Designing a nanobody against ImmR

The surface this nanobody covers on the HTH-type transcriptional regulator ImmR, from Bacillota, is mostly helical, with a short loop that exposes its backbone and a hydrophobic patch bordered by lysines. Every structure and every change in binding described here is a prediction, not a measurement.

Target sequence: MNILGKRIKQLREENHLNQIELAKTLNISNTTLSQYETGQRVPSDDVKIKICKIFNVTLDYLLGVSETRNYETETIAAHHDGEEFTNEELEEIEAFKEFVKSRRNK

Starting nanobody: QVQLQESGGGLVQPGGSLRLSCAASGTIDSINAMGWYRQAPGKERELVASIINGEFTMYAESVEGRFTISRDNVKNTLYLQMNSLKPEDTAMYYCRDYRSNSWGQGTQVTVSS

Modelled complex:
């Protein structure tokens, strides 16, 4: 299972774009996009960045590091401080934070 | 929901120009993806041009170089500038908002001598 490909497909379908339309927007073949979505091929960093710009999502979201799509959504989540998390959920949150921090040093 | 209203269609001679407008109301979102489609009698609706995030444009091969898609984010209006019109451009032209999958009612463009 490839989270990157699943999220590309999810974003495309949410915006009601077929593969031909998105492939043309990315300036790639329909076959290449299909391979990205199924995980048979990994897009270059330039293509990943272009996808983020097209769908207004962070690279962390696209790569599966975060469930938060962009900074505006992250702000809304912070306003829900009254929600309780289990100890297991807090551990998952900390693991994701460590992964995100490791990416900052690049 | 987004509501879309096209305008600017009409009858024009070959070689002429028209500018279609699509006023969008109702929704503001973080993704800004819209497009123009057309449907000629007896044919399936086809993508003419799309613009995503004001930066990523795409054109059908049959209209490239003649049509220009643009969007005014302040007015929430999508435009299609159509130059060098040909009889085969005759169709009902529809505006689409991709995120909401909303369509307008269409505006007729007729190109005839």
């Amino acid at each position: 299972m490839n989270i990157l490909g699943k999220r590309i497909k999810q974003l495309r379908e949410e915006n009601h774009l077929n593969q031909i339309e998105l492939a043309k927007t990315l300036n790639i073949s329909n076959t290449t996009l299909s391979q990205y979505e199924t995980g048979q091929r990994v897009p270059s960093d330039d293509v990943k960045i272009k996808i983020c710009k097209i769908f207004n999502v962070t690279l962390d979201y696209l790569l599966g590091v975060s469930e938060t799509r962009n900074y505006e959504t992250e702000t809304i989540a912070a306003h829900h401080d009254g929600e309780e998390f289990t100890n297991e959920e807090l551990e998952e949150i900390e693991a994701f934070k460590e992964f995100v921090k490791s990416r900052r040093n690049k | 929901q987004v509501q879309l209203q096209e305008s600017g269609g009409g009858l024009v001679q070959p070689g002429g120009s028209l500018r279609l407008s699509c006023a969008a109301s109702g929704t503001i979102d973080s993704i800004n993806a819209m497009g123009w489609y057309r449907q000629a009698p007896g044919k399936e609706r086809e993508l003419v041009a799309s613009i995503i995030n004001g930066e990523f444009t795409m054109y059908a091969e049959s209209v490239e170089g003649r049509f220009t898609i643009s969007r005014d984010n302040v007015k929430n209006t999508l435009y299609l500038q159509m130059n060098s019109l040909k009889p085969e451009d005759t169709a009902m032209y529809y505006c689409r908002d991709y995120r909401s999958n909303s369509w307008g009612q269409g505006t007729q463009v007729t190109v005839s001598s």

Numbering runs sequentially along each chain, not by an antibody scheme. Initially, the binder's CDR1 meets target Asn15 and Phe55, CDR2 meets Lys24, Lys53 and Ile54, CDR3 follows the loop at His16 and Leu17, and the framework touches Glu21. Each design is made from, and compared with, the best so far, called the template.

1. What happens with I31N+N53S, in CDR1 and CDR2? The predicted effect is strongly negative. In the template, binder Ile31 rests against target Asn15 and Phe55, and binder Asn53 hydrogen-bonds to the backbone of target Lys53. The mutations remove hydrophobic surface and shorten a hydrogen-bonding side chain, and either may be why no reliable pose emerges.

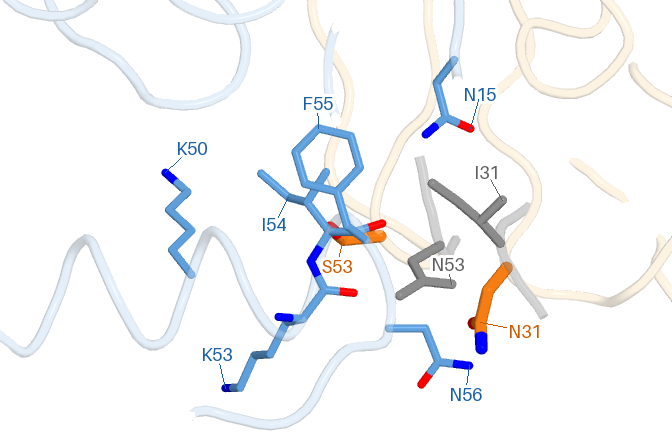
I31N+N53S laid onto the template's pose near target Asn15, Lys53 and Phe55, with old side chains gray, new ones orange and target residues blue. Throughout, dashed lines are the polar contacts of just the one model drawn; the text follows the consensus of the predictions, so the two can differ.

2. How does I31V+F56M fare, with both sites staying hydrophobic? It underperforms badly in silico and cannot be placed with confidence. Valine shortens the binder side chain facing target Asn15 and Phe55, while methionine replaces a CDR2 ring lying on target Lys53 and Ile54. Shape may matter as well as hydrophobicity.

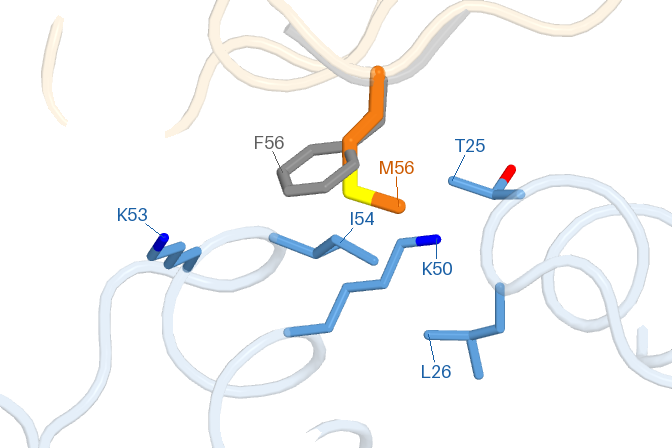
F56M laid onto the template's pose, beside target Lys50, Lys53 and Ile54.

3. What about I31F+M58A+N101D, one mutation in each CDR? The modelled interface improves, and this becomes the template. The partners are unchanged: binder Phe31 meets target Asn15 and Phe55, binder Ala58 meets target Lys24, and binder Asp101 meets target His16. The ring may pack more fully and the carboxylate may suit histidine, but no mutation can be credited alone.

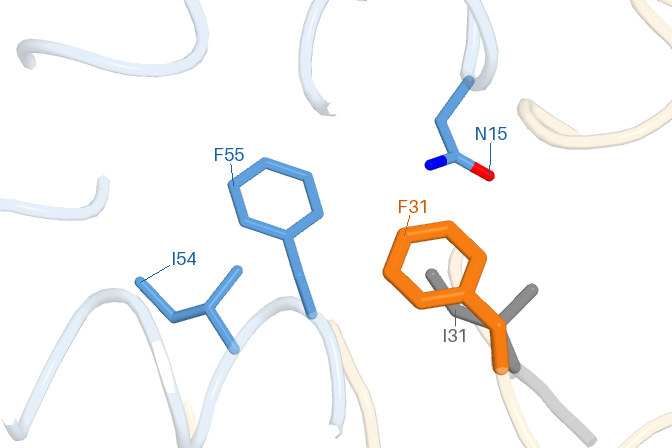
I31F near target Asn15, Ile54 and Phe55, with the old binder laid onto the new pose.

4. Does A33I+T57I+Y98N help or hurt? It is expected to help, and all three mutations are kept. In CDR1, Ile33 reaches target Asn15 and Leu17, where alanine had no lasting contact. In CDR3, Asn98 gives up tyrosine's packing on target Leu17, keeps its main-chain bond to His16, and adds a side-chain bond to that residue's backbone. CDR2 position 57 stays out of contact. Elsewhere, binder Phe31 gains target Ile54 and Asn56, while binder Asn53 loses a bond to the Ile54 backbone.

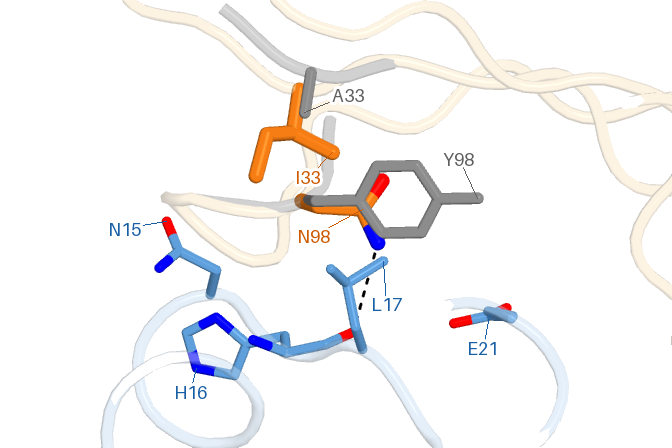
A33I+Y98N beside target Asn15, His16 and Leu17.

5. Where does I52S+F56M+D101H lead? To a design that is inferior by the score. In CDR2, Ser52 still touches target Ile54, and Met56 trades target Lys53 for Thr25. Binder His101 stays on target His16. Despite gains elsewhere, binder Phe31 leaves target Ile54 and Phe55, and framework Leu47 leaves target Glu21. Thinner hydrophobic cover over Ile54 is a plausible cause.

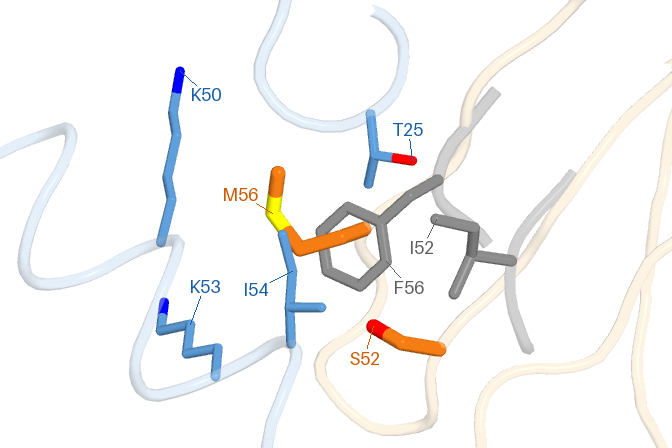
I52S+F56M beside target Thr25, Lys53 and Ile54.

6. And I33S+A58P, in CDR1 and CDR2? The modelled interface deteriorates sharply, leaving no trustworthy pose. Serine probably cannot replace binder Ile33 against target Asn15 and Leu17, and proline may distort the binder's backbone where Ala58 meets target Lys24.

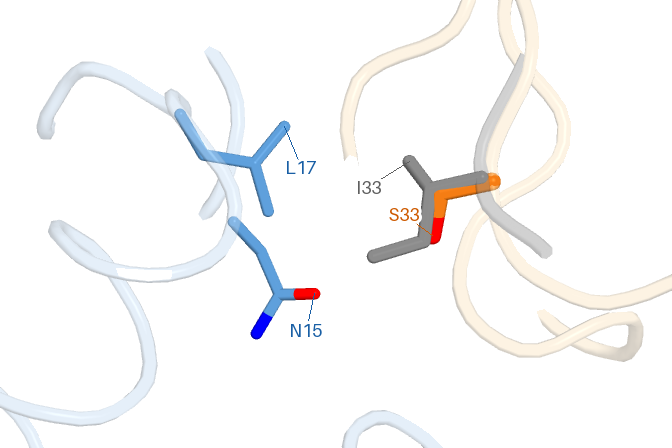
I33S laid onto the template's pose, near target Asn15 and Leu17.

7. What should we expect of F31W+N53I+R99T, spread across the CDRs? The predicted effect is negative. Binder Trp31 loses phenylalanine's contacts with target Ile54, Phe55 and Asn56, perhaps because it is too bulky. Binder Ile53 leans on target Lys53 but cannot make asparagine's hydrogen bond to the backbone there. Binder Thr99 bonds to target Asn15, as arginine does in the template.

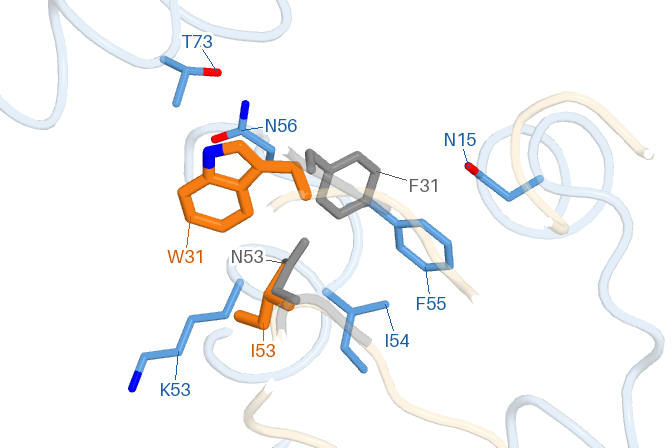
F31W+N53I near target Lys53, Ile54, Phe55 and Asn56.

8. How does I33A+N98R compare? It is far inferior by the score, and its placement is uncertain. Alanine removes the CDR1 bulk that touches target Asn15 and Leu17, while arginine replaces the short CDR3 amide bonded to target His16. Earlier templates dock with Ala33, which casts suspicion on arginine without proving the case.

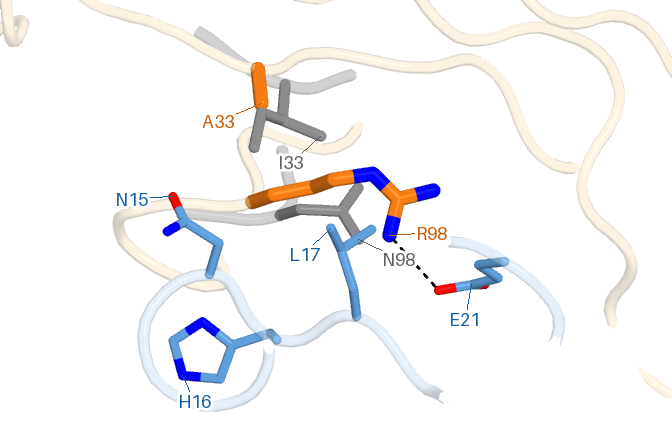
I33A+N98R near target Asn15, His16 and Leu17.

9. What does S50N+F56L+N98D do? It is expected to hurt greatly, and no dependable pose is found. In the template's CDR2, Ser50 only grazes target Thr25, while Phe56 covers target Lys50, Lys53 and Ile54 with a flat face that leucine lacks. In CDR3, aspartate matches asparagine's size but lacks its donor group, which the target His16 backbone may need.

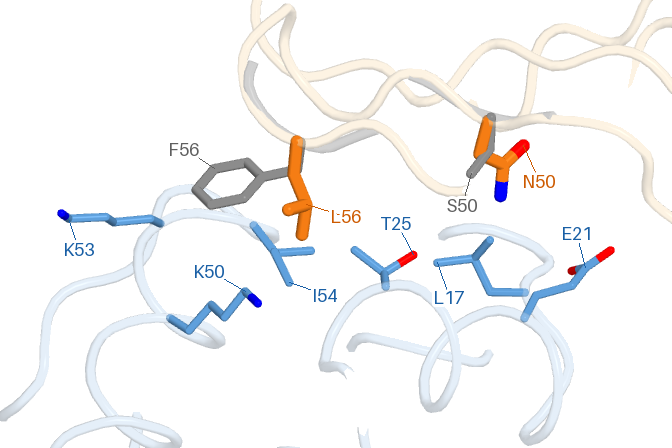
S50N+F56L laid onto the template's pose, near target Thr25, Lys53 and Ile54.

10. What if only CDR3 changes, with N98F+D101N? This design underperforms in silico. Binder Phe98 keeps the main-chain bond to target His16 and touches Leu17, but the side-chain bond is gone. Binder Asn101 stays against His16, now without a charge. Binder Ile33 and Tyr37 also lose packing on target Leu17 and Glu21, respectively. The ring apparently does not make up for these losses.

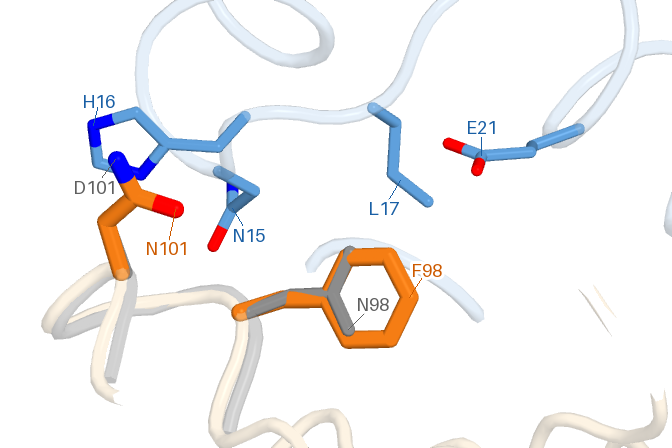
N98F+D101N beside target His16, Leu17 and Glu21.

11. What follows from S50T+R96G+D101G? The predicted effect is negative and large. CDR2 Thr50 brushes target Thr25 just as serine does. In CDR3, Gly96 loses arginine's hydrogen bond to the target His16 backbone, and Gly101 scarcely reaches that histidine. Although binder Asn98 gains target Leu17, the glycines probably loosen both the hold on His16 and CDR3 itself.

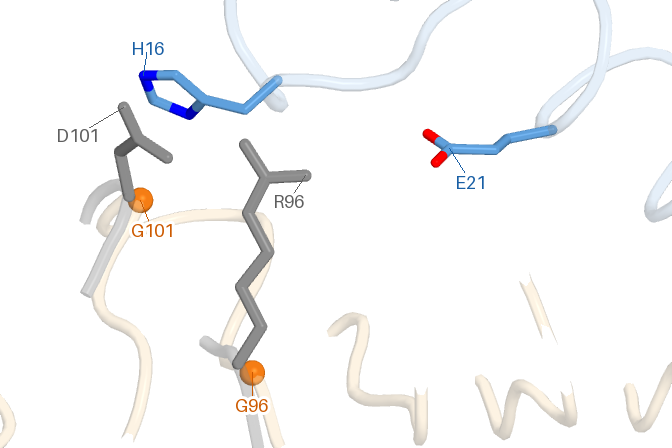
R96G+D101G near target His16 and Glu21.

12. Which way does F31Y+I52P+F56W go? The modelled interface deteriorates markedly. CDR1 Tyr31 keeps target Asn56 but loses Ile54 and Phe55, while CDR2 Pro52 and Trp56 retain their predecessors' partners. Farther off, binder Ile33 leaves target Leu17, the side chain of binder Asn98 switches from the backbone of target His16 to that of Asn15, and binder Tyr59 gains a bond to target Lys24. Reshaping one patch seems to disturb another.

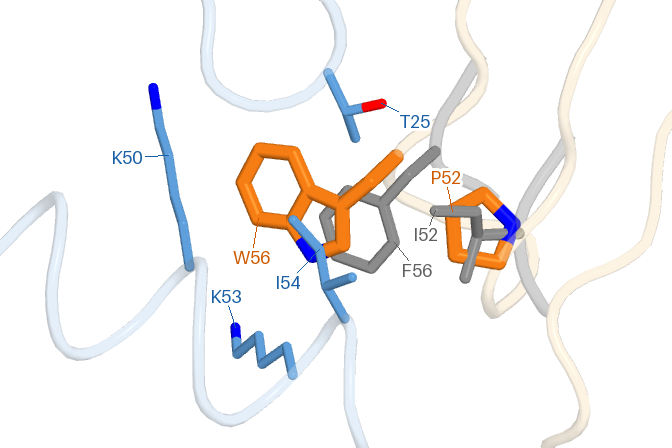
I52P+F56W beside target Lys50, Lys53 and Ile54.

13. What of G54D+A58T, both in CDR2? It outperforms the template in silico and replaces it. Binder Thr58 touches target Thr25 as well as Lys24. Binder Asp54, like glycine, has no stable contact, though its charge may suit the target's lysines. Hydrogen bonds appear from binder Asn53 to the target Ile54 backbone, and from the backbones of binder Tyr59 and Arg99 to target Lys24 and His16, respectively. These may offset the withdrawal of binder Phe31 from target Ile54, Phe55 and Asn56.

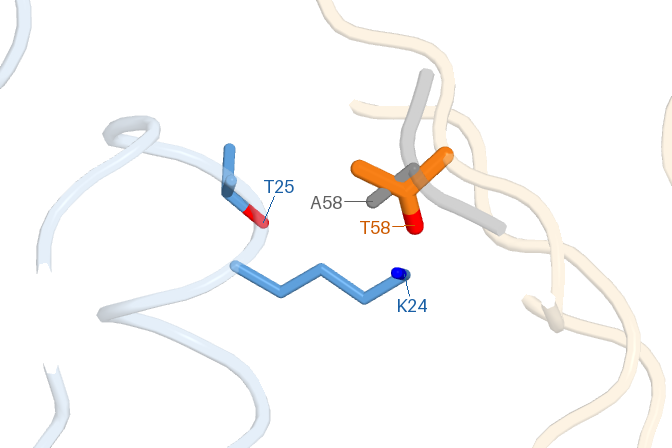
A58T beside target Lys24 and Thr25.

14. How does CDR3 respond to N98D+R99T+D101A? The design is much inferior by the score, with no credible placement. All three binder positions engage target His16 in the template. Losing the amide of binder Asn98 may contribute, but the changes in charge and shape cannot be separated.

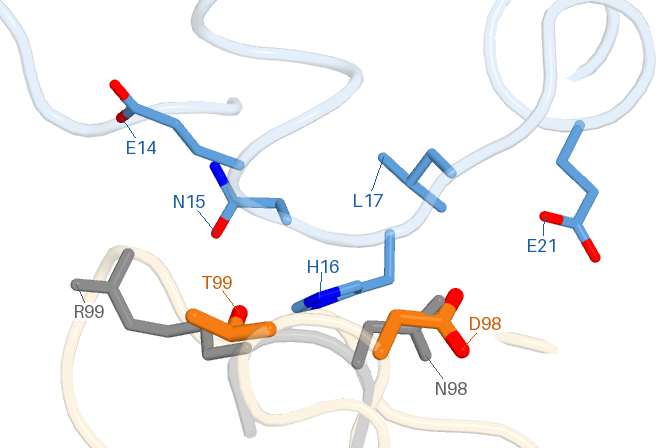
N98D+R99T laid onto the template's pose, near target Asn15, His16 and Leu17.

15. What comes of I33T+E55D+R99G? It is expected to hurt considerably, and the binder shifts. CDR1 Thr33 loses target Asn15 and only skims Leu17. CDR2 Asp55 loses glutamate's salt bridge to target Lys53, perhaps for lack of reach, and CDR3 Gly99 loses the main-chain bond to target His16. Binder Asn53, Thr58 and Tyr59 also let go of target Ile54, Thr25 and Lys24, respectively.

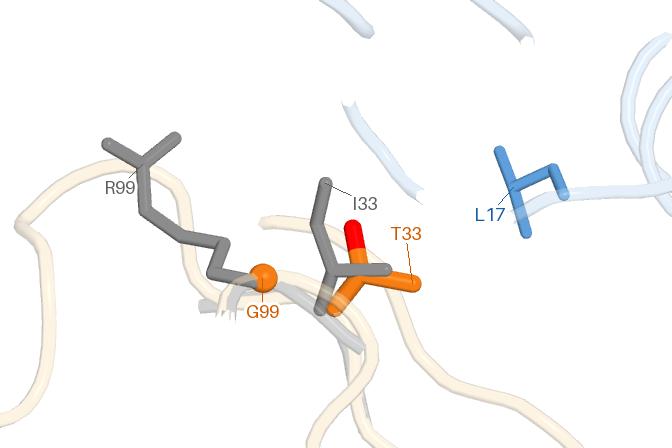
I33T+R99G near target Leu17, with the old binder laid onto the new pose.

16. How does I57T+T58P+N98R fare? It underperforms severely in silico, and its pose is unresolved. In the template, binder Ile57 has no regular partner, Thr58 lies on target Lys24 and Thr25, and binder Asn98 bonds to target His16. Proline may strain CDR2, and arginine may be too long for its place in CDR3. Each also appears in an earlier design that could not be placed.

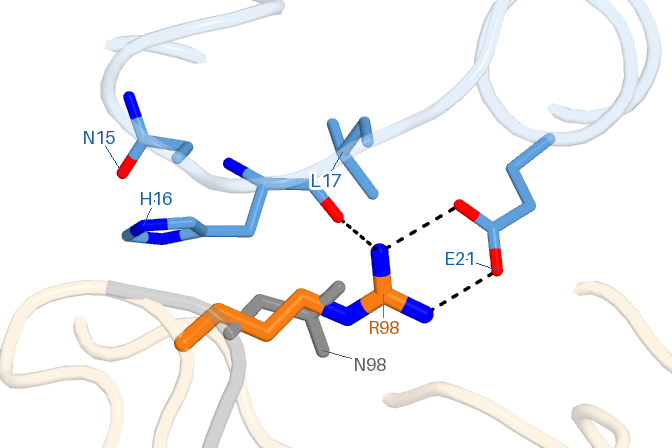
N98R near target Asn15, His16, Leu17 and Glu21.

The best overall is design 13, which carries I31F+A33I+G54D+T57I+M58T+Y98N+N101D relative to the start. It is far superior to the starting nanobody by the score, though its interface is predicted with only moderate confidence.

Final nanobody: QVQLQESGGGLVQPGGSLRLSCAASGTIDSFNIMGWYRQAPGKERELVASIINDEFITYAESVEGRFTISRDNVKNTLYLQMNSLKPEDTAMYYCRDNRSDSWGQGTQVTVSS

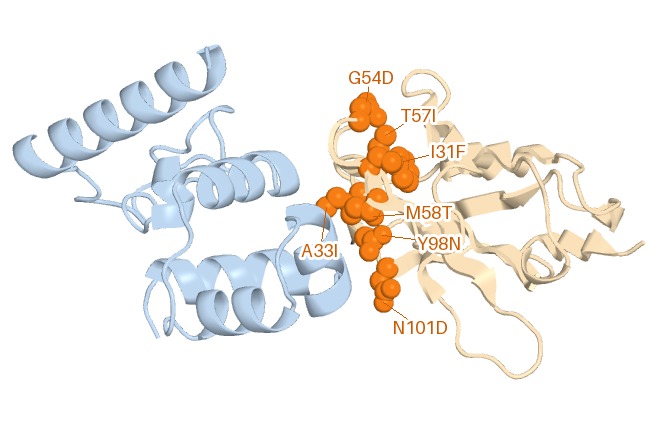
The whole final complex, with the target pale blue, the binder pale orange and side chains that differ from the start as orange spheres.

So what does this target want from a binder? Since mutations always come in groups, each preference is an inference. At target His16, the predictions favor a CDR3 rich in hydrogen bonds, made by Arg96, the short amide of Asn98 and the backbone of Arg99, with Asp101 packed alongside. At target Lys53 and Ile54, they favor hydrophobic Ile52 and Phe56 on the binder, with Asn53 bonding to backbone and Glu55 supplying a salt bridge. The binder's branched Ile33 covers target Asn15, its Tyr37 bonds to target Glu21, and its compact Thr58 and Tyr59 backbone engage target Lys24. Binder Phe31 is retained but ends without a stable contact.

The predictions favor avoiding designs that shrink binder position 33, replace Ile52 or Phe56, put proline at 58, put arginine, aspartate or an aromatic ring at 98, or strip CDR3 side chains down to glycine.